Designing a minibinder for the FAD assembly factor SdhE

An arginine sits in a loop just past the first helix of the target, the FAD assembly factor SdhE from Rhodobacterales. Like the arginines on the helix itself, it offers a binder both a charged, hydrogen-bonding tip and a hydrocarbon stem to lie against.

Target sequence: MHDEMRLRRLHMRAIRRGIKEMDLLLGHFAAARLSSLSPAELDGFETLLAENDHDIHAWATGAQAVPDAYAELMAQLLAHADGVKGSWV

Starting minibinder, 94 residues: SLSFAEIAEEVRRNRREFGGKDPKVMSYANQLDKIFEFVERSKDIAKMERKLRIARRLLRRIRRRVRKNPGMELDLRIYRQLFLEYRAAVRALQ

Here is the predicted structure of the unmutated complex.
């Protein structure tokens, strides 16, 4: 019951960013993967969404090292972004 | 039915066509998100109910701004639906 509400809330959080690049990165990933994430992966994604946009952007671009807690998730986000990069730019 | 991808695309399209993001609405929506997260994780029903009364007031503020600038009208619809669902879930706990 709560899972659908939580997924919809997190999807909205993924597309409610202050930086358009973060809207696209997080929003495309959420649209494709959110409903298939394991409970542990979903918790990790929710935690990442609580980080500020400038930190996420710095991790995604390599300007800062990705925290160990986000290493696998960030790799998935970036791999997904490469797969859809041309269709949204 | 609804897919998450279709909803997100409609939200982004609506923002592009009708005035974009309103910073006040973005702030209120962030507060709504935190209230809903609290309700998901809390065991204190009375506190959940107090938080949901705040969420209702936030939705009224969003609605007033969206009437003037409809760029986030679809965001409002989704958050209103979420509010109704979270409130129903809390009421079922009693």
């Amino acid at each position: 019951m709560h899972d659908e509400m939580r997924l919809r809330r997190l999807h909205m959080r993924a597309i409610r960013r202050g930086i358009k690049e973060m809207d696209l990165l997080l929003g495309h990933f959420a649209a494709a993967r959110l409903s298939s994430l394991s409970p542990a992966e979903l918790d990790g994604f929710e935690t990442l969404l609580a980080e500020n946009d400038h930190d996420i952007h710095a991790w995604a671009t390599g300007a800062q090292a990705v925290p160990d807690a986000y290493a696998e998730l960030m790799a998935q986000l970036l791999a997904h972004a490469d797969g859809v990069k041309g269709s949204w730019v | 039915s609804l897919s998450f991808a279709e909803i997100a695309e409609e939200v982004r399209r609506n923002r592009r066509e009708f005035g974009g993001k309103d910073p006040k609405v973005m702030s209120y929506a962030n507060q709504l998100d935190k209230i809903f997260e609290f309700v998901e994780r809390s065991k204190d029903i009375a506190k959940m109910e107090r938080k949901l009364r705040i969420a209702r007031r936030l939705l009224r503020r969003i609605r007033r701004r969206v009437r003037k600038n409809p760029g986030m009208e679809l965001d409002l619809r989704i958050y209103r639906q979420l509010f109704l669902e979270y409130r129903a879930a809390v009421r079922a706990l009693q």

All structures and outcomes here are computed predictions, and none has been checked by experiment.

The loop arginine is target R16, initially met by binder M26, A29, N30 and Y79. Binder helix 1 lies along target H11 and I15, helix 2 brings acidic side chains to target R9, and helix 4 covers target M5 and M12. Each candidate adds mutations to the working design, the best binder so far, and is compared with it.

The first candidate is F36W/E40K/L82R. Binder F36 rests on target R9, E40 forms a salt bridge with that arginine, and L82 lies against target M5, R8 and R9. This is a much poorer predicted binder, with no reliable placement on the target. Charge repulsion is a plausible cause, since the new lysine and arginine would face an already positive helix.

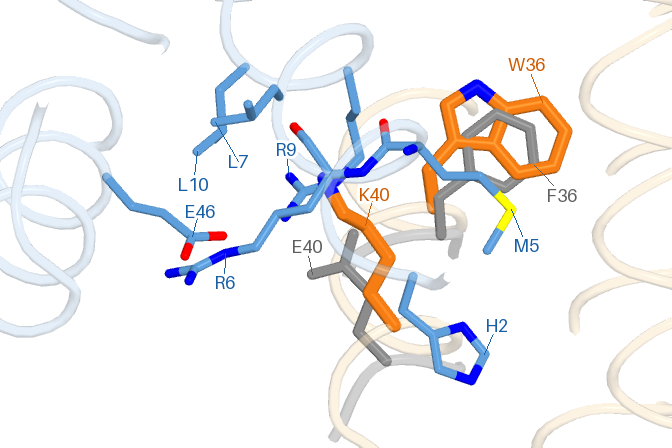
Binder E40K and F36W near target R6, R9 and E46, with old side chains gray, new ones orange and target residues blue. The close-ups each come from a single predicted structure, whose polar contacts are dashed; the discussion ignores those that don't recur across predictions.

In R12V/R15Y/D33Y, binder R12 only grazes the target, R15 hydrogen-bonds to the backbone of target I15, and D33 pairs with target R9 and R13. The set is predicted to be severely damaging. No dependable complex emerges, perhaps because the tyrosines are too bulky or cannot reproduce those polar links.

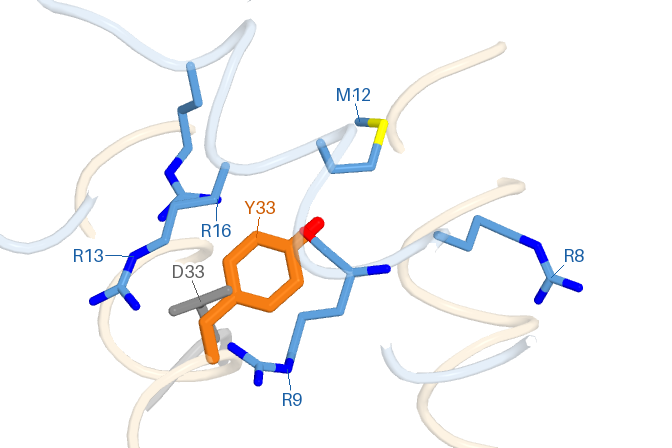
Binder D33Y beside target R9, M12 and R13.

E40R/Y79L replaces the binder glutamate paired with target R9 and the helix 4 tyrosine that touches target M12 and hydrogen-bonds to target R16. It is predicted to destabilize the complex greatly, leaving its geometry uncertain. Arginine would probably repel target R9, while leucine has no hydroxyl to offer target R16.

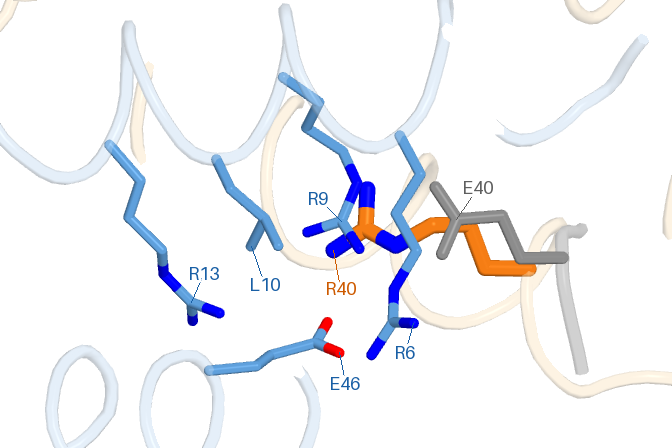
Binder E40R with target R6, R9 and E46.

Next comes R41K/I45V/E49Q. Binder R41 pairs with target E46 but also sits near the like charge of target R6, while binder I45 and E49, on helix 3, make no lasting contact. The candidate is a better predicted binder and becomes the working design. K41 only brushes target E46, and binder A89 gains contact with target M1. Reduced repulsion may outweigh the lost salt bridge, though no mutation can be credited alone.

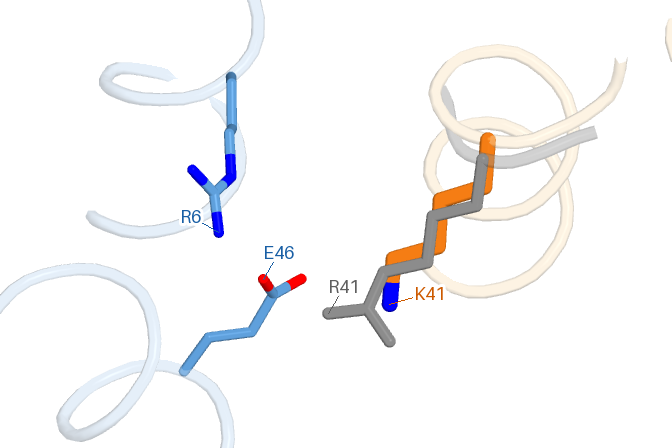
Binder R41K with target R6 and E46.

A8G/S27G removes a helix 1 methyl group that lightly touches target H11 and I15, and a helix 2 side chain with no steady partner. The pair is predicted to be advantageous and is carried forward. G8 remains a marginal contact, while binder I7 gains target R8, D33 regains its salt bridge with target R13, and V39 loses target M1. Glycine usually costs helix stability, and the mutated sites do not explain the gain, although the helices may settle differently.

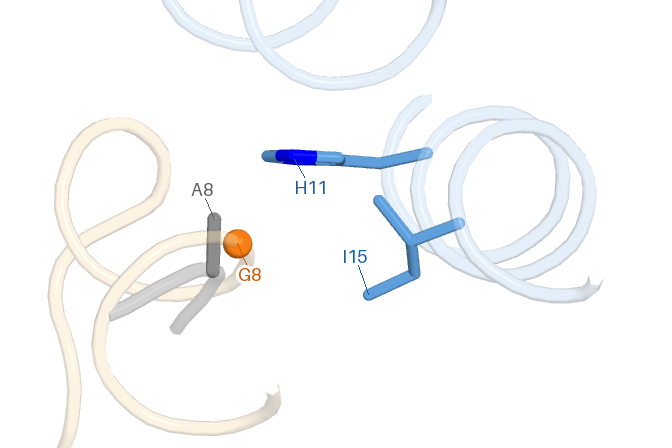
Binder A8G next to target H11 and I15.

F4K/E85K alters the helix 1 ring nestled among target L7, R8, H11 and L34, and the helix 4 glutamate paired with target R8. The result is a far poorer predicted binder. K4 merely skims target A31, and K85 stays on target M5 but puts positive charge beside target R8. Lost nonpolar packing and new repulsion probably both contribute.

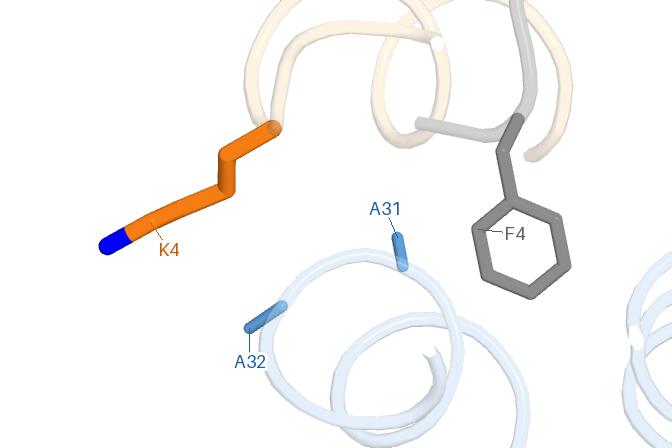
Binder F4K with target A31 and A32.

F4N/I7H changes the same ring along with binder I7, which leans on target R8 and H11. The mutations are predicted to destabilize the complex. N4 hardly reaches target R8 and H7 has no steady contact, suggesting that polar side chains fill this patch less well than hydrophobic ones.

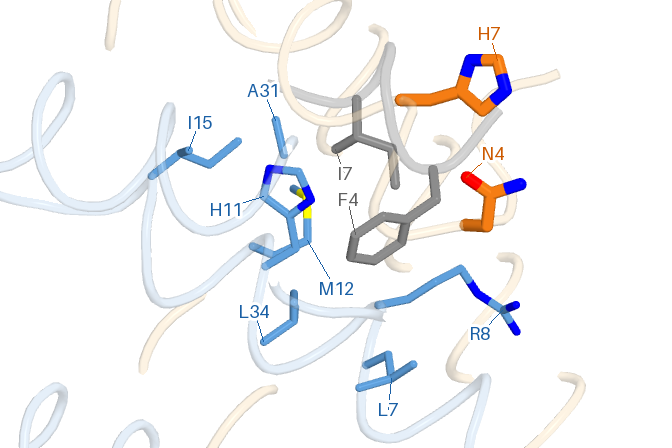
Binder F4N and I7H near target L7, R8, H11 and L34.

Y79L/L82E acts on helix 4, where binder Y79 meets target M12 and R16, and L82 meets target M5, R8 and R9. The predicted damage is large. L79 scarcely touches its partners, E82 retains only target R8, and binder D33 loses its salt bridge with target R9. New links elsewhere, including binder K41 to target E46, do not compensate. Even between arginines, nonpolar coverage may matter more than added negative charge.

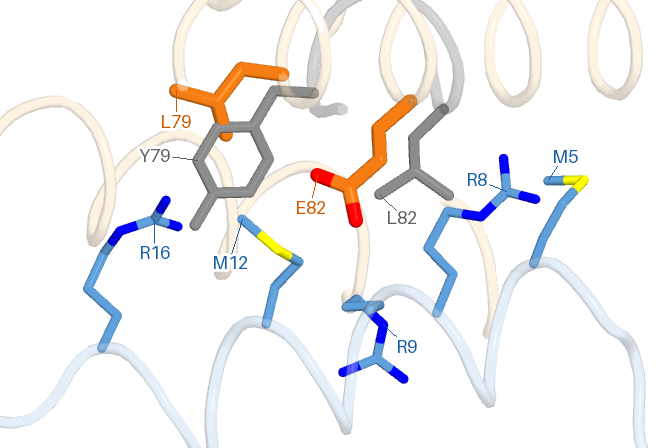
Binder L82E and Y79L facing target M5, R8, R9, M12 and R16.

F4I/E37A/Y86F changes the binder ring beside target H11, a glutamate lying on target R9, and a tyrosine lying on target M5. This candidate is a much poorer predicted binder and cannot be placed with confidence. Each replacement is smaller, so lost packing is possible, but there are no trustworthy contacts to confirm it.

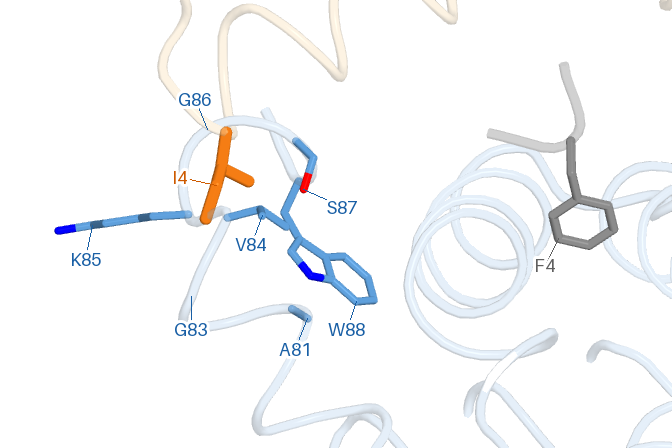
Binder F4I with target V84, K85 and W88.

In I7L/M26L/F36V, the original binder residues touch target R8 and H11, target R16, and target R9, respectively. The combination is predicted to destabilize the complex severely, and no clear binding mode remains. All the replacements are hydrophobic, which suggests that shape and reach matter as well.

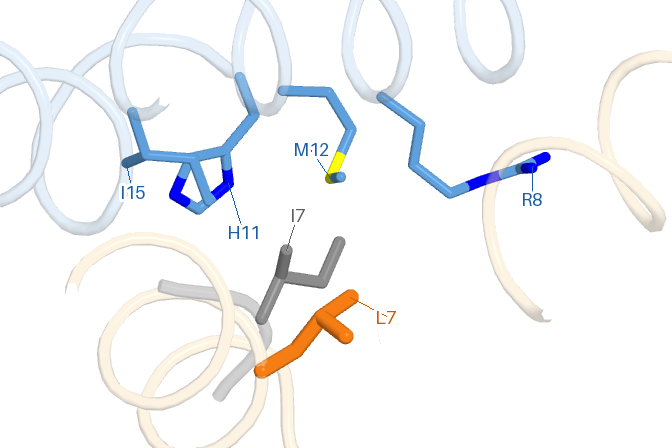
Binder I7L alongside target R8, H11 and M12.

R12M/R15E/E40A follows. Binder R12 now touches target L24, R15 links to the target I15 backbone and target D23, and E40 pairs with target R9. This is a poorer predicted binder. M12 of the binder makes only glancing contacts, and A40 rests on target M1. Binder E15 and D75 form salt bridges with target R16, but that arginine loses its packing with binder A29 and its hydrogen bond to Y79. The new charge pairs seem not to repay the contacts given up.

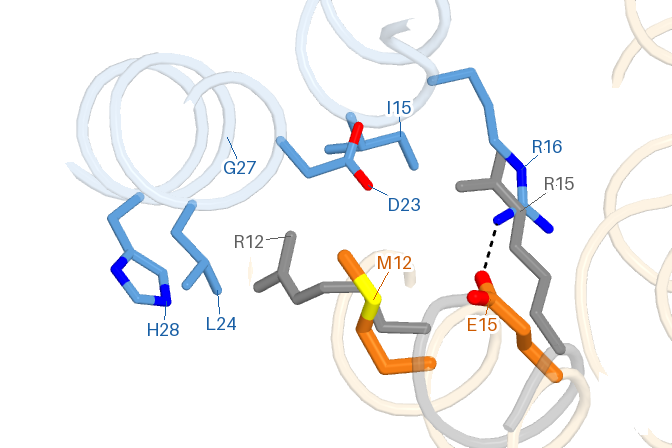
Binder R12M and R15E near target I15, R16, D23 and L24.

V11Y/A29N/E40Q replaces small binder residues resting on target I15 and R16, plus the glutamate paired with target R9. It is predicted to be highly damaging, with no credible arrangement of the complex. The larger side chains may crowd the interface, and glutamine cannot keep a salt bridge.

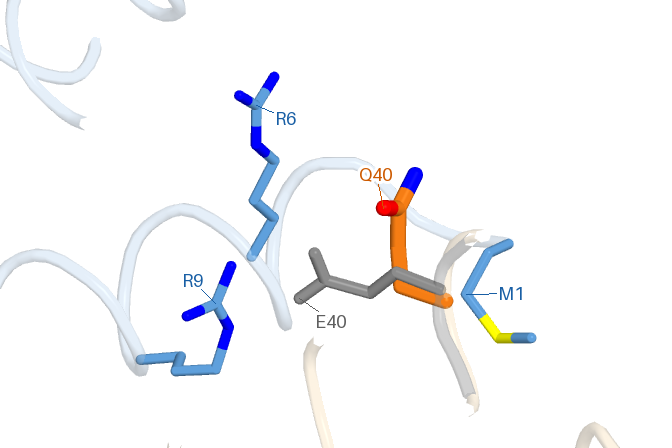
Binder E40Q with target M1, R6 and R9.

V11G/R15G/E37V involves binder V11 and R15, which both engage target I15, and E37, which lies on target R9. Predicted binding is far poorer. Neither glycine holds a contact, V37 only grazes target R9 and E46, and the binder shifts, taking F4 away from target L7, H11 and L34. The middle of helix 1 may help keep that ring seated.

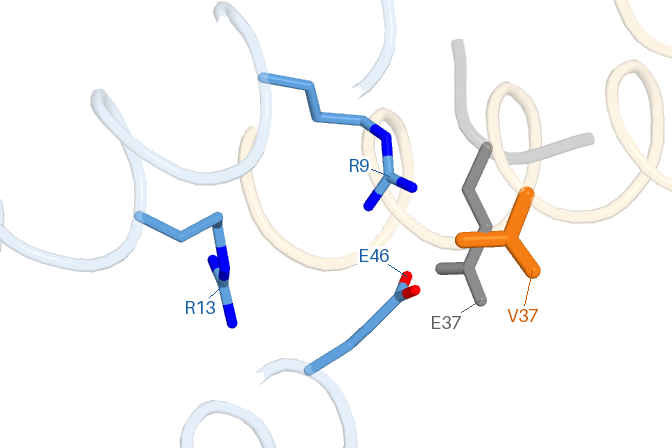
Binder E37V beside target R9, R13 and E46.

E37V/E40R changes binder glutamates that touch target R9 but also lie near the like charge of target E46. The pair is predicted to destabilize the complex strongly, and its placement is unresolved. Complementing target R9 appears to matter more than avoiding target E46.

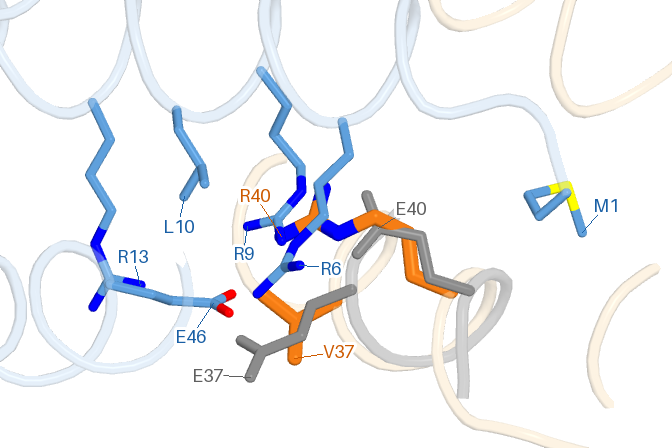
Binder E40R and E37V near target R6, R9, R13 and E46.

In F18H/I62A/I78Q, binder F18 on helix 1 and I62 on helix 3 have no regular target contact, while I78 on helix 4 touches target M12. The mutations are predicted to stabilize the complex and join the working design. Q78 still lies on target M12. Binder F4 adds contact with target A31 and a backbone hydrogen bond to target H11, M72 reaches target R16, and I7 loses target R8. The benefit may come from a small readjustment across the interface, whose source is not isolated.

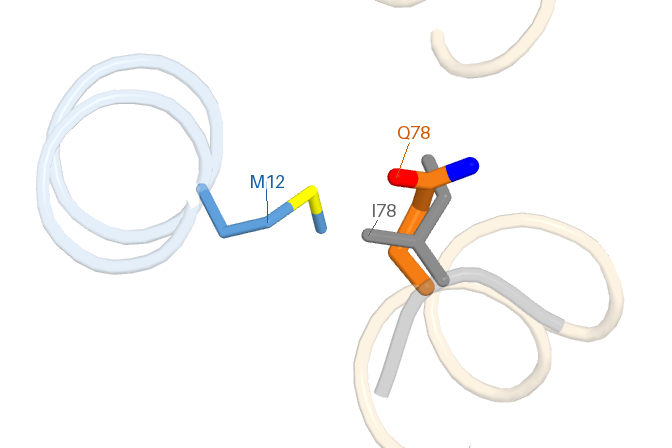
Binder I78Q against target M12.

M26W/E85Q/A89D changes binder M26, which lies on target R16, E85, which pairs with target R8, and A89, which brushes target M5. It is predicted to be tolerated, with little net change, so the working design stays. W26 extends to target R17, Q85 hydrogen-bonds to target R8, and D89 touches target H2. Binder R12 takes over target D23 from binder R15 and K21, and K21 also releases the target R17 backbone. Gains and losses apparently cancel.

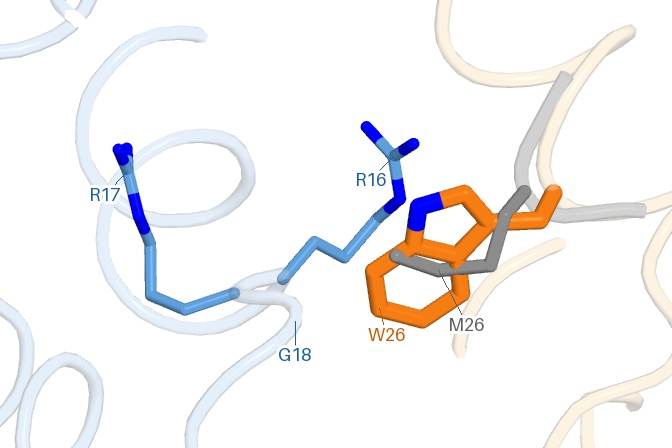
Binder M26W by target R16, R17 and G18.

M26E/F36E/Y86V replaces binder side chains that cover target R16, target R9, and target M1 and M5, respectively. It is a far poorer predicted binder, without a convincing docked structure. Glutamate might seem a natural partner for arginine, but positions 26 and 36 may serve mainly as broad nonpolar surfaces, and valine at 86 also offers less reach.

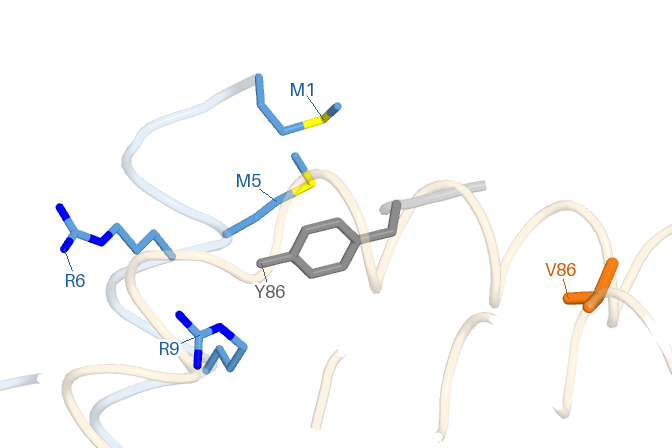
Binder Y86V near target M1, M5 and R9.

F4Y/M26E/Y79E adds a hydroxyl to the binder ring beside target L7 and L34, and replaces M26 and Y79, both in contact with target R16. The effect is predicted to be very damaging, and the new contacts cannot be assigned. The hydroxyl may fit poorly, or the glutamates may strip away the packing around target R16.

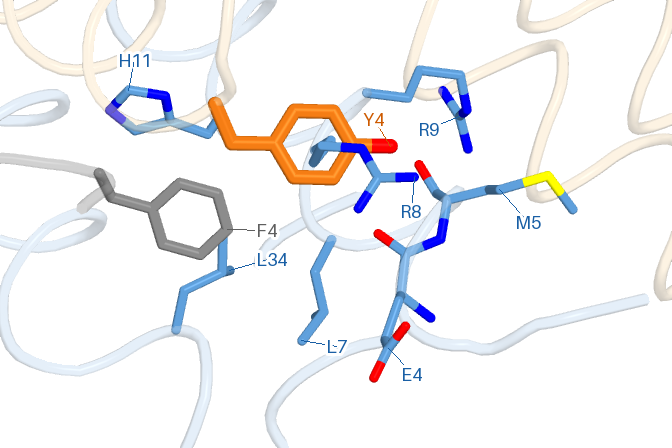
Binder F4Y among target L7, R8, H11 and L34.

The best design overall carries A8G/F18H/S27G/R41K/I45V/E49Q/I62A/I78Q. It is a far better predicted binder than the start, with a confidently modelled interface.

Final sequence: SLSFAEIGEEVRRNRREHGGKDPKVMGYANQLDKIFEFVEKSKDVAKMQRKLRIARRLLRRARRRVRKNPGMELDLRQYRQLFLEYRAAVRALQ

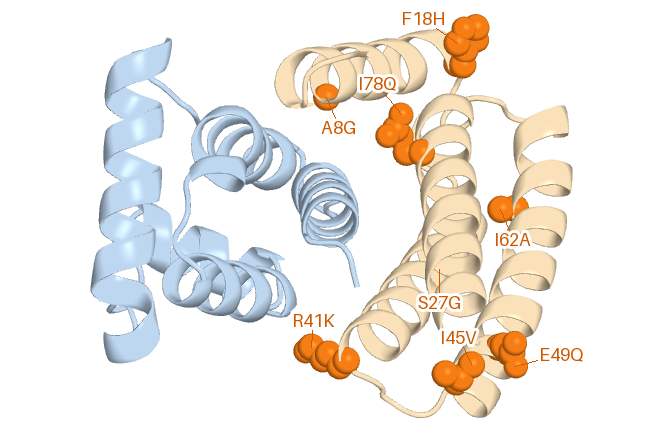
The whole final complex, with the target pale blue, the binder pale orange and side chains that differ from the start as orange spheres.

The predictions favor keeping the central contacts, since the gains come from mutations at the margins of the interface or away from it. Because mutations arrive in groups, preferences at single positions remain inferences. On binder helix 1, the favored residues are phenylalanine at 4 for the patch around target L7, H11 and L34, compact hydrophobic side chains at 7 and 11, and arginine at 15 for the target I15 backbone and target D23.

Target R16 appears best served by a large nonpolar binder residue at 26, either methionine or tryptophan, together with small A29 and hydrogen bonds from N30 and Y79. Around target R9, the predictions favor acidic binder residues at 33, 37 and 40 alongside F36. Binder L82 and Y86 cover target M5, while position 85 can meet target R8 with glutamate or glutamine. The changes to avoid are positive charge facing target R8 and R9, shrinking the aromatic side chains at the interface, and trading nonpolar packing for an acid merely because an arginine is nearby.